User: A methionine lies at the heart of a helical site on the rubrerythrin diiron-binding domain, among nonpolar side chains rimmed by charged ones. What suits that surface?

Target: MAYNFSADEIFEMAKQIERNGVIFYRQAADSIEAAKEKSFLLGLSAMEESHERIFEQMQKELAGQEKESQVFDPMEEAVLYLKALADTRIFFKKETPKNNMKEILKSAIEAEKESIVFYLGMKEMVKGEVGKKRVDGIIKEEMSHIRLLSGKLMENK

Starting binder: DKKKILEKKYKTFKKKYKKAKKFFEKLIDDDDDDDDDVEFLLKTLDDFFKIIELIYNKNFGSEDKSDKKLLLEMIEYYFEWLESLIQ

Predicted structure:
Amino acid sequence: MAYNFSADEIFEMAKQIERNGVIFYRQAADSIEAAKEKSFLLGLSAMEESHERIFEQMQKELAGQEKESQVFDPMEEAVLYLKALADTRIFFKKETPKNNMKEILKSAIEAEKESIVFYLGMKEMVKGEVGKKRVDGIIKEEMSHIRLLSGKLMENK
Amino acid sequence: DKKKILEKKYKTFKKKYKKAKKFFEKLIDDDDDDDDDVEFLLKTLDDFFKIIELIYNKNFGSEDKSDKKLLLEMIEYYFEWLESLIQ
């Protein structure tokens, strides 16, 4: 299969990943009765929403050449890496566990990890230092989410 | 110069990863009632090690300072995360 992505398509994938995250955390929060844990999950949902807006803004700032599709060299590692992860993430049906904080935390950690892998690959397609710094900031924020989620998981032992 | 700093950080990262892996593997063997959560975290640690290893190998010899800075920050975050899990 030929892999041919425009920068627009990559940003649509990134926005979809963040929209899936917003939905995941909101559904998880809706299923949890404890106010502290509900507030924690809603906070993460808000952070995913802000990432979507950042990608939306970056997409609007694309130059004309960046919008054109590029034929991928199938041996180019960065492109193959991004495509494999994008296929998983774009069609990733993430069922939100209900009323089970441990399963919610595990699913969230996995999803945040996979988002980081996608954004690392996406960075190779982003041109310009400002755009790369924005993606780096999102990656670092997603890593901080994993630490928070992991800590919560260990607390629930 | 930055290449040597990156190599040193990466070697320290590998050493701490191996220590953390051994710690979690011992927890799985010693306590069966909590092993699902610990096993999950060990898998997450393994996956992050592979992610950092992939980025390191891709950026070895790279002149792009932004990529090296991100990698160093990811390694530092990984250390902080490991320390928080071990105590």

Advisor: That residue is the target's M143, which faces the binder's second and third helices. Every structure and outcome here is predicted, and none is measured.

User: Take binder mutations L41->Q/F48->Y. L41 rests on the target's S150, L153 and M154, and F48 on its K113, I116, M143 and I146.

Advisor: Predicted binding is sharply reduced, and no reliable pose emerges. Both mutations bring polar groups to largely nonpolar patches, a plausible cause, though their effects cannot be separated.

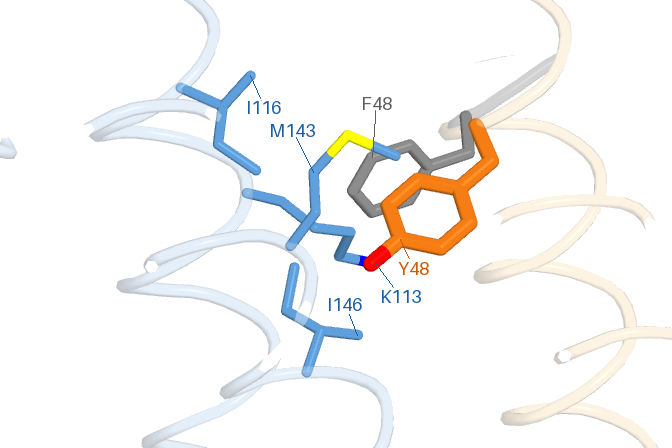
F48->Y beside target K113, I116, M143 and I146, with the old side chain gray, the new one orange and target residues blue. Dashes in these pictures mark polar contacts in a single prediction; the text goes by what most predictions agree on, which may be fewer bonds.

User: What about K43->G/D47->E? Both sit near target K113, which repels K43 and forms a salt bridge with D47.

Advisor: Predicted binding is essentially unchanged. G43 has no lasting contact, while E47 keeps the bridge and, like D47, lies near the target's acidic E110. The starting design remains the current lead.

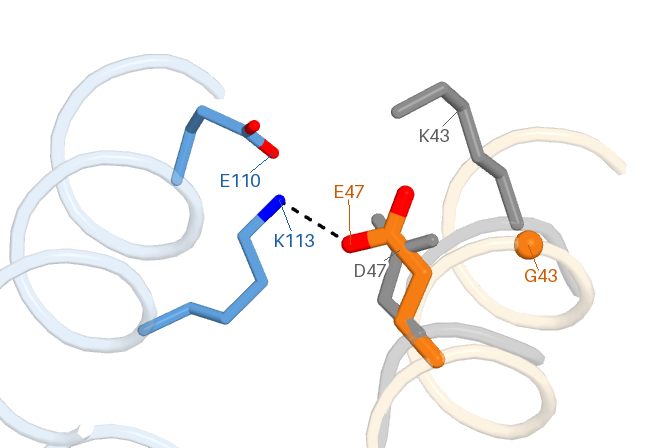
K43->G/D47->E with target E110 and K113.

User: And F48->Y/L85->F? F48 occupies its patch around target M143, while L85 only grazes target S150 and M154.

Advisor: This mutant is predicted to impair binding. F85 settles against both neighbors, but Y48 retains only M143 and I146. The hydroxyl may fit poorly there, although neither tyrosine mutant isolates it.

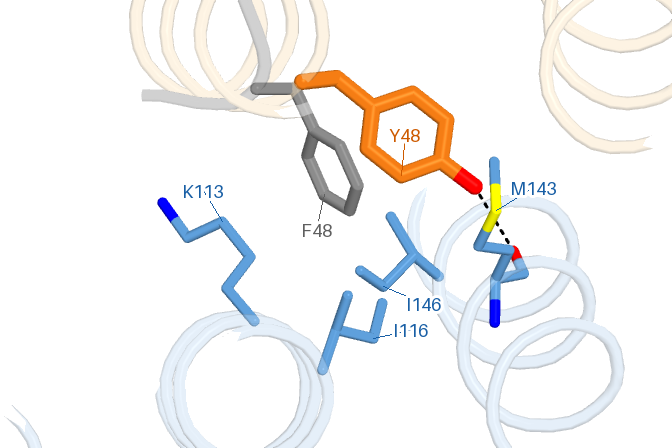
F48->Y amid target K113, I116, M143 and I146.

User: Y77 lies against target M143, S144 and R147 and hydrogen-bonds to the M143 backbone. What does Y77->L do?

Advisor: Predicted binding is improved, making this the current lead. L77 contacts target K140 and M143, and binder M74 gains target I139. A compact nonpolar side chain may let the helix seat better, outweighing the lost hydrogen bond.

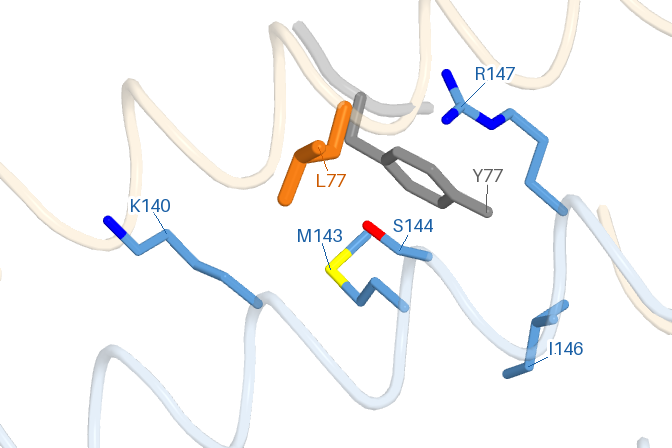
Y77->L with target K140, M143, S144, I146 and R147.

User: How does F48->K fare, replacing the ring that touches target K113, I116, M143 and I146?

Advisor: Predicted affinity is far lower. K48 keeps only I146, and binder T44 and D47 also lose packing. Burying a positive charge in a nonpolar patch beside K113 is probably costly.

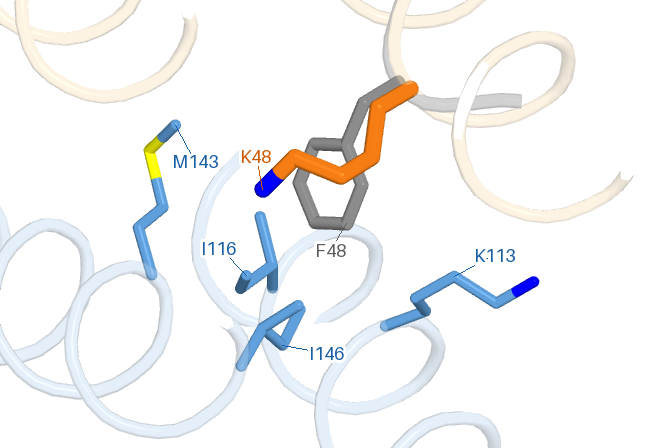
F48->K among target K113, I116, M143 and I146.

User: F40 leans on target K106 and I109. What happens with F40->M?

Advisor: Predicted binding is reduced. M40 touches the same pair, so its contacts offer little explanation. Elsewhere, binder L54 gains target E77 while M74 loses I139. A rigid ring may cover this spot better than a flexible chain.

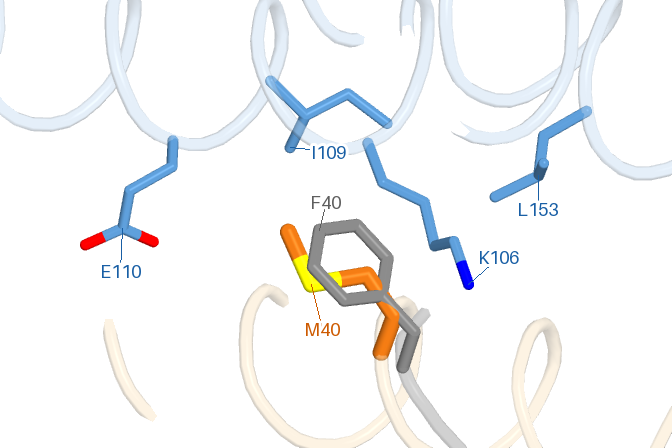
F40->M near target K106, I109, E110 and L153.

User: And L70->V, where the leucine meets target D136 and I139?

Advisor: The mutation is predicted to impair binding severely. V70 reaches only D136, and binder S66 loses a hydrogen bond to target K123. Valine is probably too short to reach the nonpolar I139, and it also favors helices less.

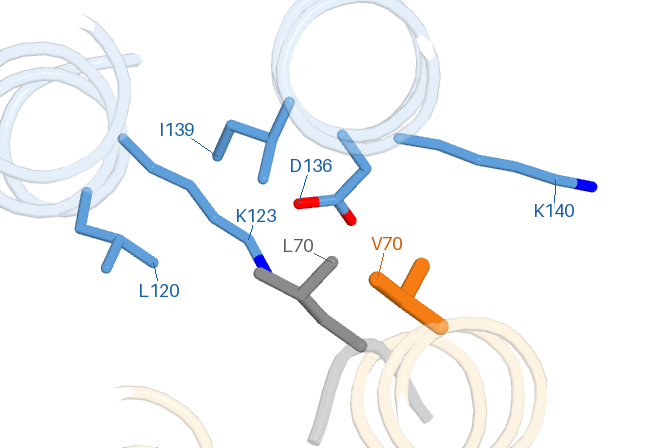
L70->V with target L120, K123, D136, I139 and K140.

User: Consider L70->F/E73->D. L70 has those same two partners, and E73 forms a salt bridge with target K140.

Advisor: Predicted affinity is higher, and this mutant becomes the current lead. F70 spans target L120, D136, I139 and K140, D73 preserves the bridge, and binder Y78 gains M143. The ring plausibly fills more of the hollow, but the gain belongs to the pair.

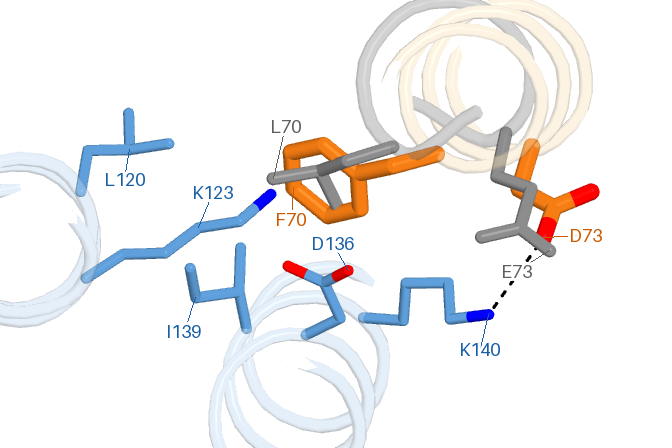
L70->F/E73->D against target L120, K123, D136, I139 and K140.

User: What of D35->E/E80->A? D35 has no stable partner, whereas E80 pairs with target R147.

Advisor: Predicted binding stays about level. E35 finds no partner either, and A80 merely brushes R147. The lost salt bridge seems dispensable, perhaps because water competes for exposed charges.

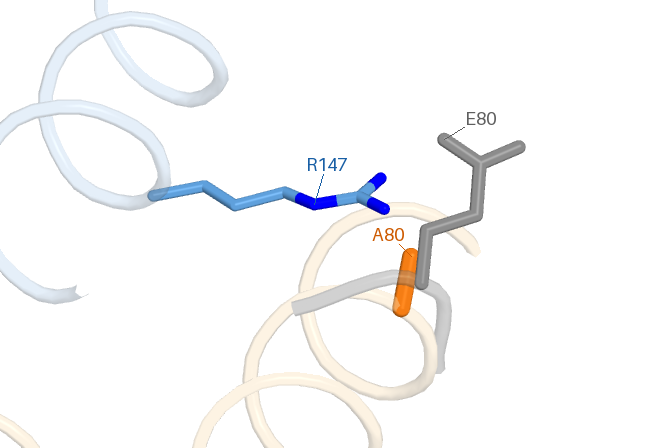
E80->A beside target R147.

User: S84 hardly reaches target R147. How about S84->W?

Advisor: Predicted affinity is lower. W84 lies against target R147 and G151, but binder L85 loses target S150. The bulky indole may displace the end of the helix.

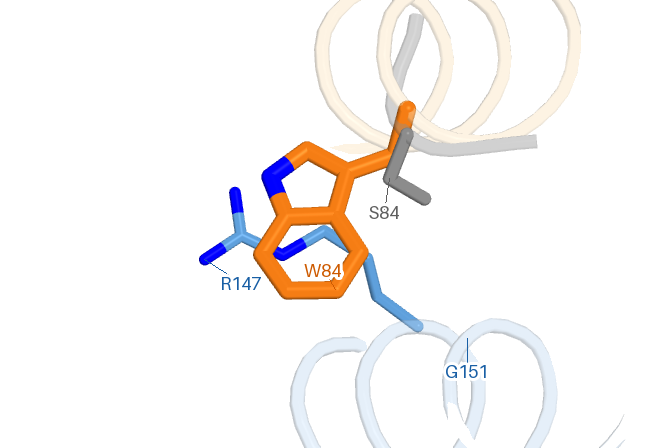
S84->W with target R147 and G151, the old binder overlaid on the new pose.

User: And S66->N? The serine skims target E129, K133 and D136.

Advisor: Predicted binding is effectively the same. N66 hydrogen-bonds to E129, while binder K58 loses packing against target E124. A bond at this exposed edge probably adds little.

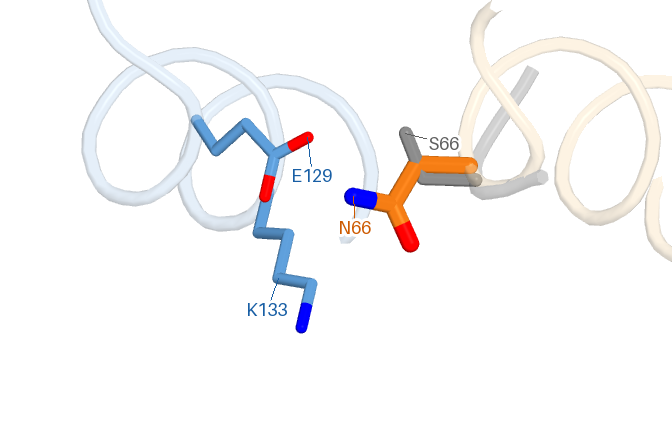
S66->N near target E129 and K133.

User: Take D36->G/S66->T. D36 just grazes target K106, and S66 has those same light contacts.

Advisor: This mutant leaves predicted binding about unchanged. G36 still grazes K106, T66 hydrogen-bonds to target E129, and binder D35 gains a salt bridge to target K102. Again, extra polar contacts at the rim appear to count for little.

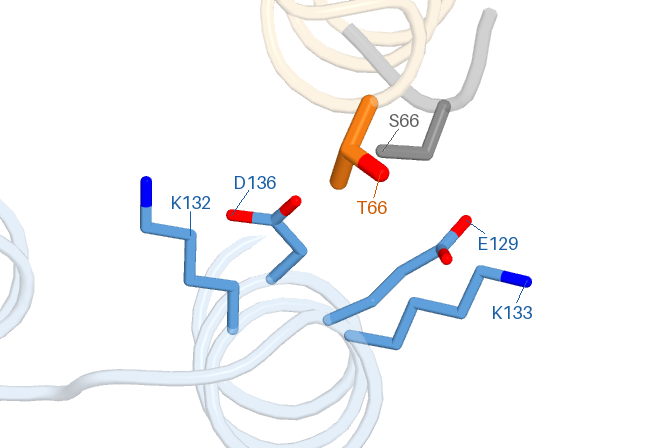
S66->T with target E129, K132, K133 and D136.

User: Binder W81 covers target M143, I146, R147 and S150, hydrogen-bonding to the serine. What does W81->F do?

Advisor: Predicted binding holds roughly steady. F81 gives up I146 and the hydrogen bond but keeps the other packing, and binder M74 gains target K140. Aromatic coverage seems sufficient, though the current lead retains tryptophan.

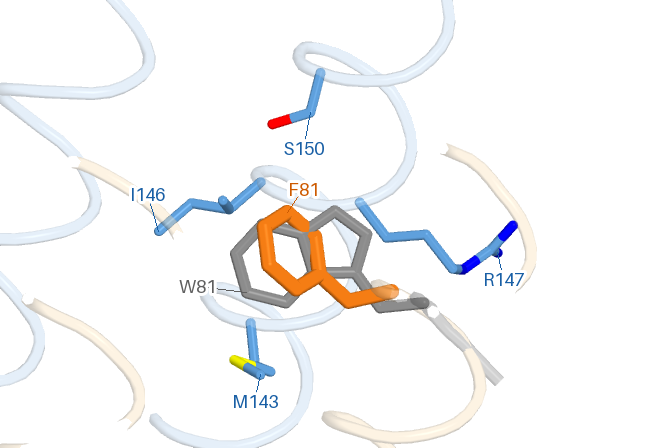
W81->F against target M143, I146, R147 and S150.

User: What about F48->L/S84->V? F48 still sits on target K113, I116, M143 and I146, and S84 lightly touches R147.

Advisor: The pair is predicted to improve binding and becomes the current lead. L48 keeps all but I116, which binder I51 picks up. V84 contacts target R147 and S150, and binder L85 gains M154, while L41 loses its contacts. Moderately sized nonpolar side chains may let both helices settle, but neither mutation can be credited alone.

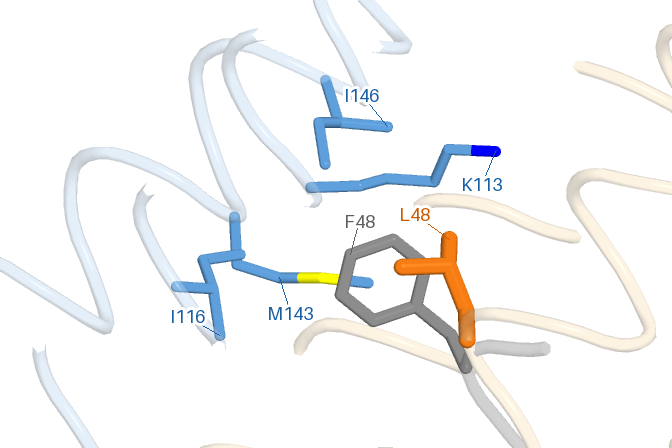
F48->L amid target K113, I116, M143 and I146.

User: And K43->R/D64->Q? K43 now pairs with target E110 while lying near K113, and D64 faces the like charge of target E129.

Advisor: Predicted binding is little changed. R43 has no persistent contact, Q64 only brushes E129, and binder S66 hydrogen-bonds to that glutamate. Lost attraction and relieved repulsion may cancel, or both may be minor.

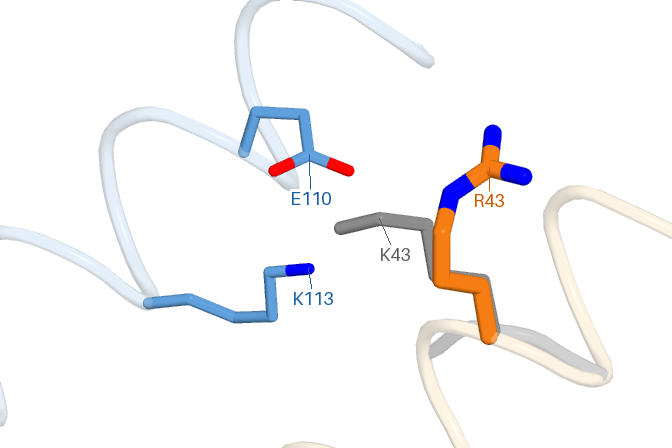
K43->R beside target E110 and K113.

User: Which design comes out best overall?

Advisor: The one carrying F48->L/L70->F/E73->D/Y77->L/S84->V. Its predicted binding is greatly improved over the start, and its interface is modelled with confidence.

Final binder: DKKKILEKKYKTFKKKYKKAKKFFEKLIDDDDDDDDDVEFLLKTLDDLFKIIELIYNKNFGSEDKSDKKFLLDMIELYFEWLEVLIQ

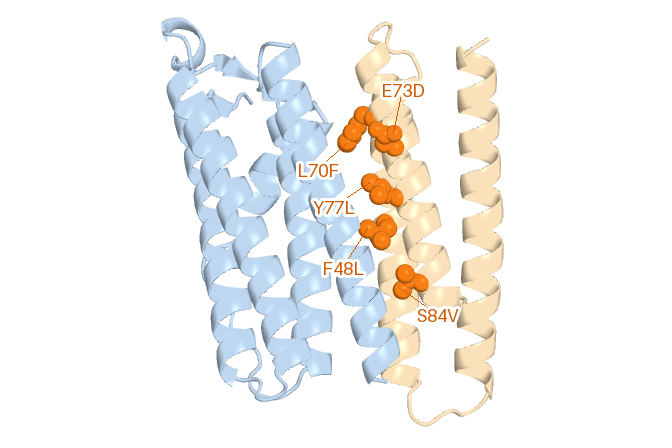
The final complex, with the target pale blue, the binder pale orange and side chains that differ from the start as orange spheres.

User: So what does this target want from a binder?

Advisor: The predictions favor nonpolar coverage of the target's I109, I116, L120, I139, M143 and I146. On the binder, that means phenylalanine at 40, a purely hydrophobic residue such as leucine at 48, a large nonpolar side chain at 70, leucine at 77 and an aromatic ring at 81, supported by I51, I55 and M74. Valine suits 84, at least alongside L48.

Around that core, binder D37, D47, D67 and D73 pair with target lysines, and K58 with target E124. Changes at 35, 36, 43, 64, 66 and 80 make little predicted difference in the mutants tried. The predictions disfavor lysine and probably tyrosine at 48, methionine at 40, a short side chain at 70 and tryptophan's bulk at 84.